The target is small ribosomal subunit protein uS19 from Sulfurihydrogenibium sp.

Target sequence: MGYKGKWNERNKNPYVNEKILKKIIKMNETGERKIIKVWDRSCTITQEMVGHTIAVYNGQKFIPVYIQPEMVGHKLGEFSLTRTFRGHPDKSAKVVKKK

Starting antibody Fv, numbered sequentially along each chain: VH: EVKLEESGGGLVQPGGSMKLSCAASGFKFGNILFDWVRQSPEKGLEWVAEIRDKFSNYAIHYAESVKGRFTVSRDDSKSSVYLQMNSLRAEDTGIYYCSGAFFDYWGQGTLVTVSA VL: QVVLTQSPGIMSASPGEKVTITCSASSSVLSVYWFQQKPGTSPKLWIYSTSILASGVPARFRGSGSGTSYSLTISRMEAEDAATYYCQQYTNYTYTFGGGTKLEIK

Modelled complex:
């Protein structure tokens, strides 16, 4: 079922924050690699963003999100969770996966 | 200034093999992804393969038309990208461009002719 | 894979004319990129992500579209705009290009 969770089924007229995209394009051109902080949860993920880590605001803090190819077409906020893990908070693990 | 220079093209018989090279300068080479794009009068521009940077674990993807026959690779210590082409066909004939940083930089191209 | 069909394949325009080149996708895509190529030279990235002009591209160029229908527009044709224009898209780890539109000056 390719259309569910795919950007082309969900984002017929996708919003892309030009300021964010230009920052990503600049980093791709120069080879700079830094994590940028982004408040705009509604920004659509584009192919240029793949392979970057974007710290996306969740209402309280910035959650690092490593952009994978299958995320293209989804919105940044979909990957910046606001829910607390079940169980005792002081035993929760906060993990950013790096390949 | 950033420069890309392809080499290794020439005449080859169908079924033969050829290896193209792309020398890059003026980059943080390990932080840059690279693509091979070919061009012919019959097909225009055609994307061939991509090799990503170290932050994407050098992930590799191929166009369906070359999968299993072509191998892209890179050697960051030599600032070079390679395209090993095997089982060449007449339809692989064209100018092969090395492109970097999401198609922002292009070399001059190297001609590959596959002909009996 | 997504097939991009450009129309027209070739066209001529007089200086000052408005030019529109279209790019139609076989299924919905997020955006298209446009490349300009002049004879004897490598392609040059011209428009990012449907509508963002690359550095140095004259303001008379405009990109637009969504879904399966995209266009490149030149508000007033200039002699230096004569070139072949290609659209491109990315879907499922791969890129495809349109067949190109050769734009000539009358």
């Amino acid at each position: 079922m390719g259309y569910k969770g795919k950007w082309n089924e969900r984002n017929k007229n996708p919003y892309v924050n030009e300021k964010i995209l230009k920052k990503i394009i600049k980093m791709n051109e120069t080879g700079e690699r830094k994590i940028i902080k982004v408040w705009d949860r509604s920004c659509t993920i584009t192919q240029e963003m793949v392979g970057h880590t974007i710290a996306v605001y969740n209402g309280q803090k910035f959650i690092p999100v490593y952009i994978q190819p299958e995320m293209v077409g989804h919105k940044l906020g979909e990957f910046s969770l606001t829910r607390t893990f079940r169980g005792h908070p002081d035993k929760s693990a906060k993990v950013v996966k790096k390949k | 200034e950033v420069k890309l220079e392809e080499s290794g093209g020439g005449l080859v018989q169908p079924g033969g093999s050829m290896k193209l090279s792309c020398a890059a300068s003026g980059f943080k080479f390990g932080n840059i992804l690279f693509d091979w794009v070919r061009q012919s009068p019959e097909k225009g521009l055609e994307w061939v393969a991509e090799i990503r940077d170290k932050f994407s674990n050098y992930a590799i993807h191929y166009a369906e038309s070359v999968k299993g026959r072509f191998t892209v690779s890179r050697d960051d210590s030599k600032s070079s990208v390679y395209l090993q082409m095997n089982s060449l066909r007449a339809e692989d004939t064209g100018i092969y461009y090395c492109s970097g940083a999401f198609f922002d930089y292009w070399g001059q191209g190297t001609l590959v002719t596959v002909s009996a | 894979q997504v097939v991009l069909t450009q129309s027209p394949g070739i066209m001529s325009a007089s200086p000052g004319e408005k030019v529109t080149i279209t790019c139609s996708a076989s299924s919905s895509v997020l955006s298209v990129y446009w490349f300009q190529q002049k004879p004897g030279t490598s392609p040059k990235l011209w428009i990012y992500s449907t509508s963002i002009l690359a550095s140095g591209v004259p303001a008379r160029f405009r990109g637009s579209g969504s879904g399966t229908s995209y266009s490149l527009t030149i508000s007033r044709m200039e002699a230096e705009d004569a070139a072949t224009y290609y659209c491109q898209q990315y879907t499922n780890y791969t890129y495809t290009f349109g067949g190109g539109t050769k734009l000539e000056i009358k």

All structures and outcomes here are computed, so every statement about binding is a prediction and not a measurement.

What does VH S56T do to a CDR-H2 serine that only grazes target G51 and Y66? It is expected to hurt badly. The mutant has no reliable pose, so the cause is uncertain, but threonine's extra methyl may crowd the site or disturb the loop.

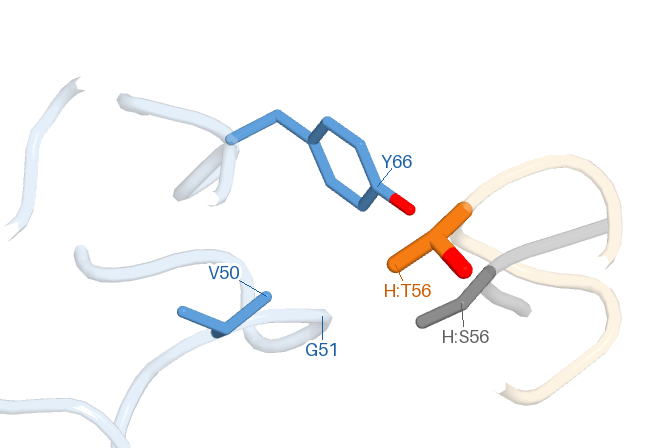
VH S56T near target V50, G51 and Y66, with the old side chain gray, the new one orange and target residues blue. The close-ups each come from a single predicted structure, whose polar contacts are dashed; the discussion ignores those that don't recur across predictions.

VH A101, in CDR-H3, lightly touches target N28 and E29, so how does A101Q fare? The modelled interaction gets much weaker, and no dependable complex emerges. Glutamine could offer hydrogen bonds, but it may need more room than the alanine's place allows.

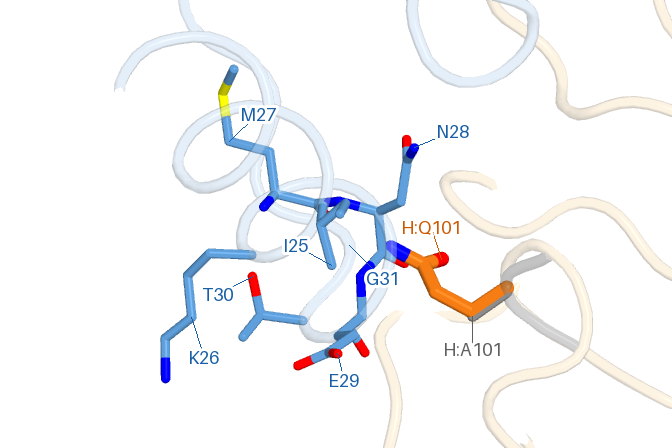
VH A101Q laid onto the parent's pose, beside target I25 through G31.

What follows from VL Y93K, which replaces a CDR-L3 ring resting on target P69? A large loss is predicted, with no trustworthy pose. Lysine might seem suited to nearby target E70, and the contacts do not explain why it is so poorly tolerated.

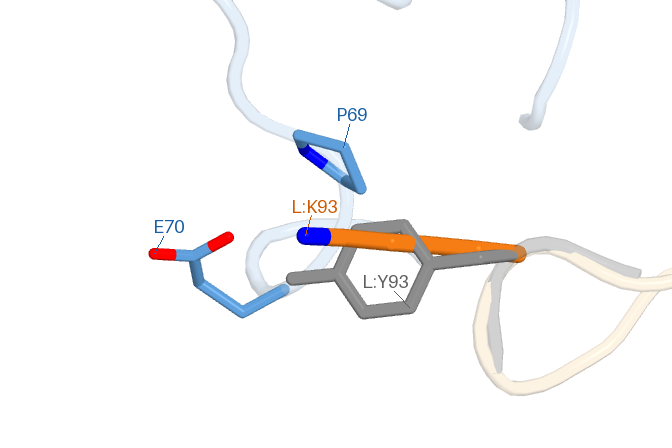
VL Y93K laid onto the parent's pose, near target P69 and E70.

How does VL L30I affect a CDR-L1 leucine lying against target W7, P14 and T46? The modelled interaction is about as strong as before. Isoleucine keeps P14 and trades the other partners for target V72 and G73, suggesting that this patch accepts either hydrophobic shape. The parent stays.

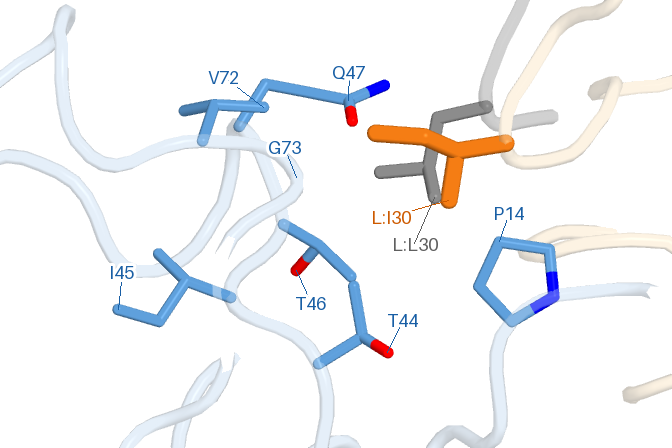
VL L30I among target P14, T44, T46, V72 and G73.

VH D104, in CDR-H3, presses against target E29, one acid beside another; what comes of D104H? The edit is expected to help greatly, and this mutant becomes the parent. Histidine still rests on E29, but the negative charges no longer face each other. Relief of that repulsion is the likely reason for the gain.

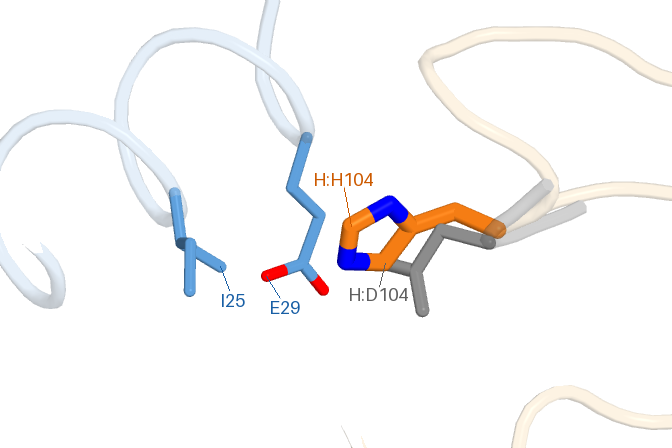
VH D104H beside target I25 and E29.

Next door, VH Y105 leans on target E29 and hydrogen-bonds to its backbone, so what is the effect of Y105L? Predicted binding hardly moves, and tyrosine is kept. Leucine only brushes E29, and VH R52 loses its packing on target V50. Meanwhile VH H104 reaches target I25 and VL Y48 reaches target L21, which may offset those losses.

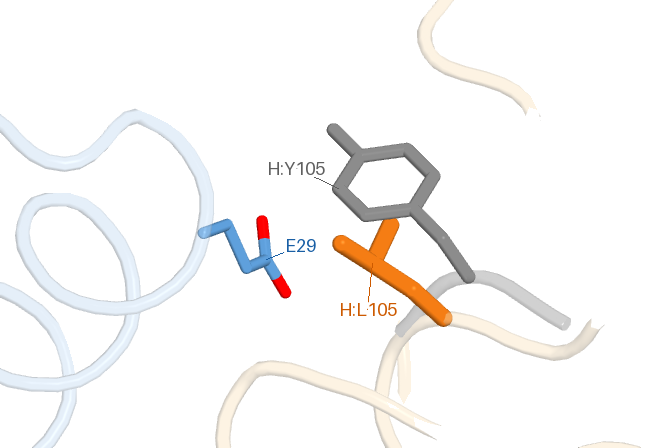
VH Y105L beside target E29.

What happens with VH F102N, where the CDR-H3 phenylalanine sits against target N28 and E48? The modelled interaction gets stronger, and the edit joins D104H in the parent. Asparagine hydrogen-bonds to N28, and VH H104 gains contact with target I25. An amide plausibly suits these polar surroundings better than a hydrophobic ring does.

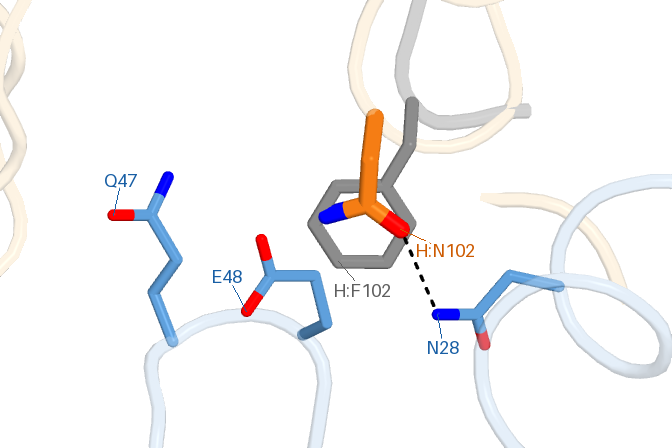
VH F102N with target N28, Q47 and E48.

VH R52, in CDR-H2, lies against target V50 and hydrogen-bonds to its backbone; how does R52I turn out? It is expected to hurt severely, and the mutant cannot be placed with confidence. Isoleucine matches valine's hydrophobic character, but it probably cannot replace arginine's reach and hydrogen-bond donors.

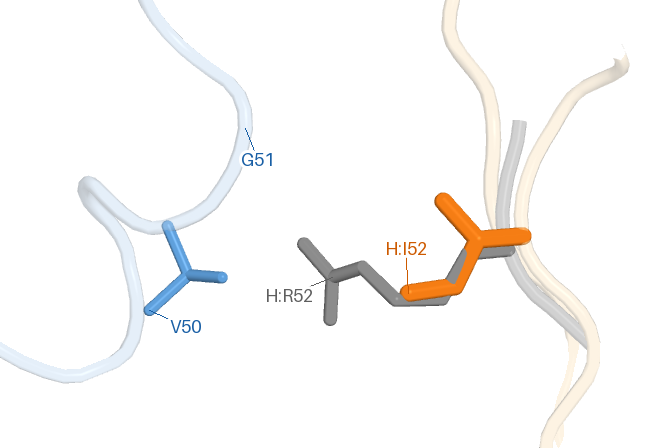
VH R52I laid onto the parent's pose, near target V50 and G51.

What does VH N31T mean for a CDR-H1 asparagine that touches target G31 and bonds to its backbone? Little change is predicted, so the parent stands. Threonine stays against G31 without the hydrogen bond, while VH K28 and I32 lose contact with that glycine. These interactions appear to contribute little.

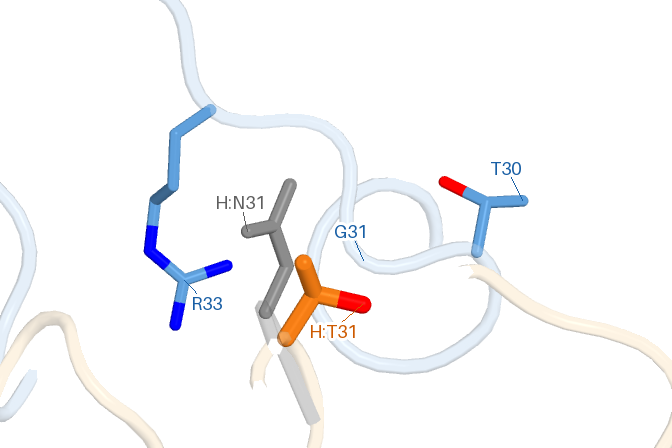
VH N31T near target T30, G31 and R33.

How does VH R52Y compare with the arginine that rests on target V50 and bonds to its backbone? The modelled interaction becomes far weaker. Tyrosine contacts target V50 and P69, but the backbone bond is gone and the pose shifts. VH N31 picks up target R33, while VH F55 trades its packing on R33 for target Y66. The hydrogen bonds from VH N102 to target N28 and from VL Y93 to target E70 also disappear. Together with R52I, this suggests that arginine anchors the pose in a way that packing alone cannot.

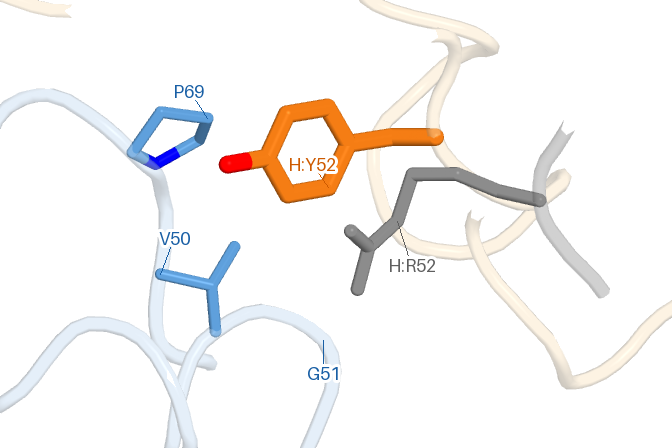
VH R52Y with target V50, G51 and P69.

VL Y90, in CDR-L3, lies against target Q47, so what does Y90D bring? This edit is expected to hurt a great deal, and it leaves no convincing pose. Aspartate removes the broad ring surface and brings a negative charge toward a region that includes target E48. Either could be responsible.

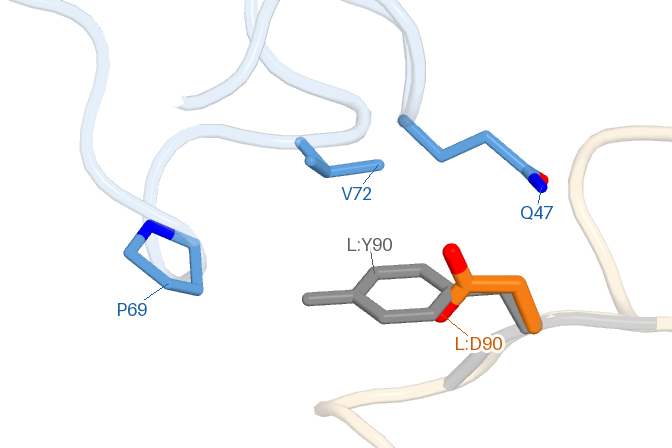
VL Y90D laid onto the parent's pose, near target Q47, P69 and V72.

In the current parent, VL Y93 rests on target P69 and hydrogen-bonds to target E70; what is the result of Y93G? The modelled interaction holds roughly steady, and the edit is not carried forward. Glycine makes only faint contact with P69, so the ring and its bond seem dispensable. The earlier loss with Y93K may therefore reflect something lysine introduces, although that mutant had a different parent.

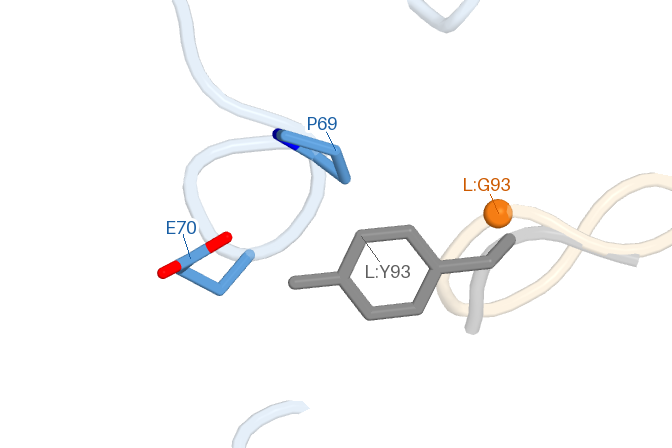
VL Y93G near target P69 and E70.

What does VL Y48H do at a framework position that touches target I25? It is expected neither to help nor to hurt, and the parent remains. The smaller ring still meets I25. Elsewhere, VH S56 gains a hydrogen bond to target Y66 and VL I52 reaches target L21. VH N102 swaps its bond to target N28 for simple packing, while VH H104 leaves I25 and VH K28 leaves target G31. These small gains and losses may cancel.

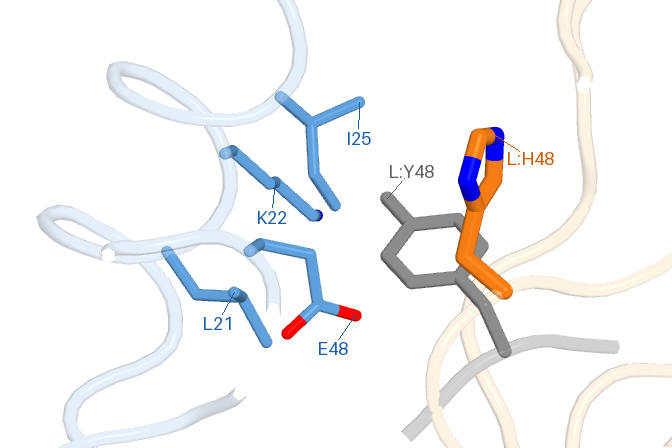
VL Y48H with target L21, K22, I25 and E48.

VL I52, in CDR-L2, sits against target E18, so where does I52E lead? The modelled interaction gets weaker. Glutamate keeps the contact but sets its negative charge beside that of E18, and a new hydrogen bond from VH S56 to target Y66 does not compensate. The edit probably creates the kind of repulsion that D104H removed.

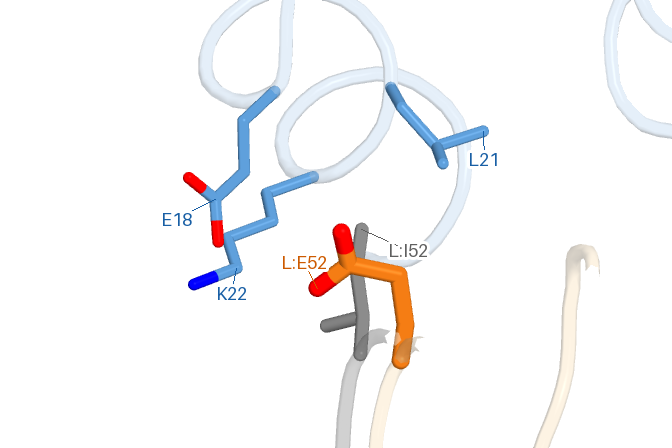
VL I52E beside target E18, L21 and K22.

What about VL N92S, at a CDR-L3 position with no lasting target contact? Predicted binding is essentially unchanged, and asparagine stays. Serine makes no consistent contact either, which likely explains the tolerance. A salt bridge appears between VH K28 and target E32, with no evident benefit.

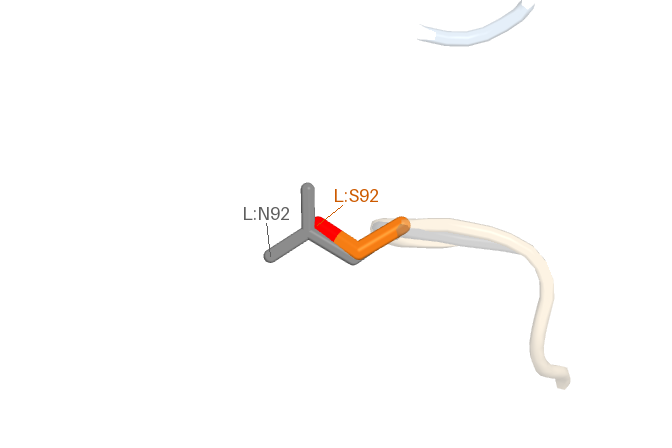
VL N92S, with no target residue close enough to be drawn.

VH N102 hydrogen-bonds to target N28; how does N102T play out? It is expected to hurt, so asparagine is retained. Threonine only skims target N28 and Q47 and forms no such bond, although VL Y93 gains packing on target E70. Polarity alone seems insufficient, and the shorter, branched side chain may not engage N28 as well as the amide does.

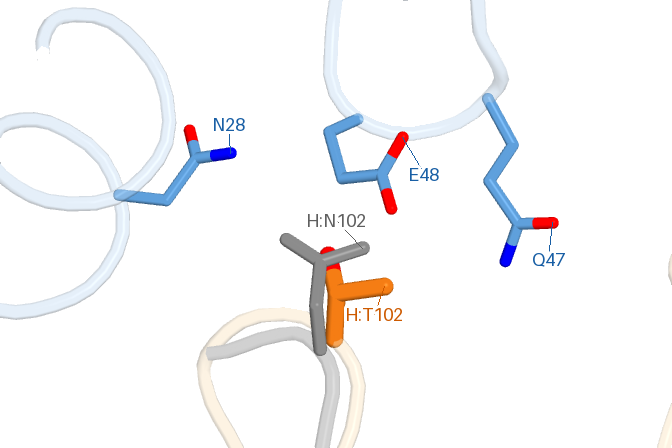
VH N102T with target N28, Q47 and E48.

The best design overall carries VH F102N/D104H. Its modelled interaction is much stronger than that of the starting antibody, and its interface is predicted with confidence.

Final sequence: VH: EVKLEESGGGLVQPGGSMKLSCAASGFKFGNILFDWVRQSPEKGLEWVAEIRDKFSNYAIHYAESVKGRFTVSRDDSKSSVYLQMNSLRAEDTGIYYCSGANFHYWGQGTLVTVSA VL: QVVLTQSPGIMSASPGEKVTITCSASSSVLSVYWFQQKPGTSPKLWIYSTSILASGVPARFRGSGSGTSYSLTISRMEAEDAATYYCQQYTNYTYTFGGGTKLEIK

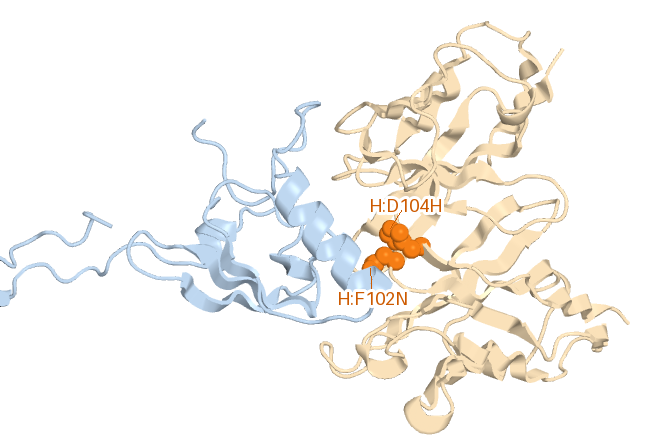
The whole final complex, with the target pale blue, the binder pale orange and the side chains that differ from the start shown as orange spheres.

For this target, the predictions favor a CDR-H3 that complements the polar residues N28 and E29. Among the side chains tried, VH 102 does best with asparagine, which bonds to target N28. VH 104 does better with histidine than with an acid, and in the final model it touches target I25 and hydrogen-bonds to target E29.

The predictions also favor keeping arginine at VH 52 to hold the backbone of target V50, tyrosine at VL 90 against target Q47, and an uncharged residue such as isoleucine at VL 52 beside target E18. Other modelled contacts go untested: VH D53 forms a salt bridge with target R33, VH F55 meets target R33 and Y66, and VL Y33 meets target Q47 and E48. There is some freedom at VH 31 and 105 and at VL 30, 48 and 92, while VL 93 accepts glycine but fares poorly with lysine.

The changes to avoid, according to the predictions, are acids beside target E18 or E29, aspartate in place of VL Y90, and extra bulk at VH S56 or A101, where a light contact need not mean spare room.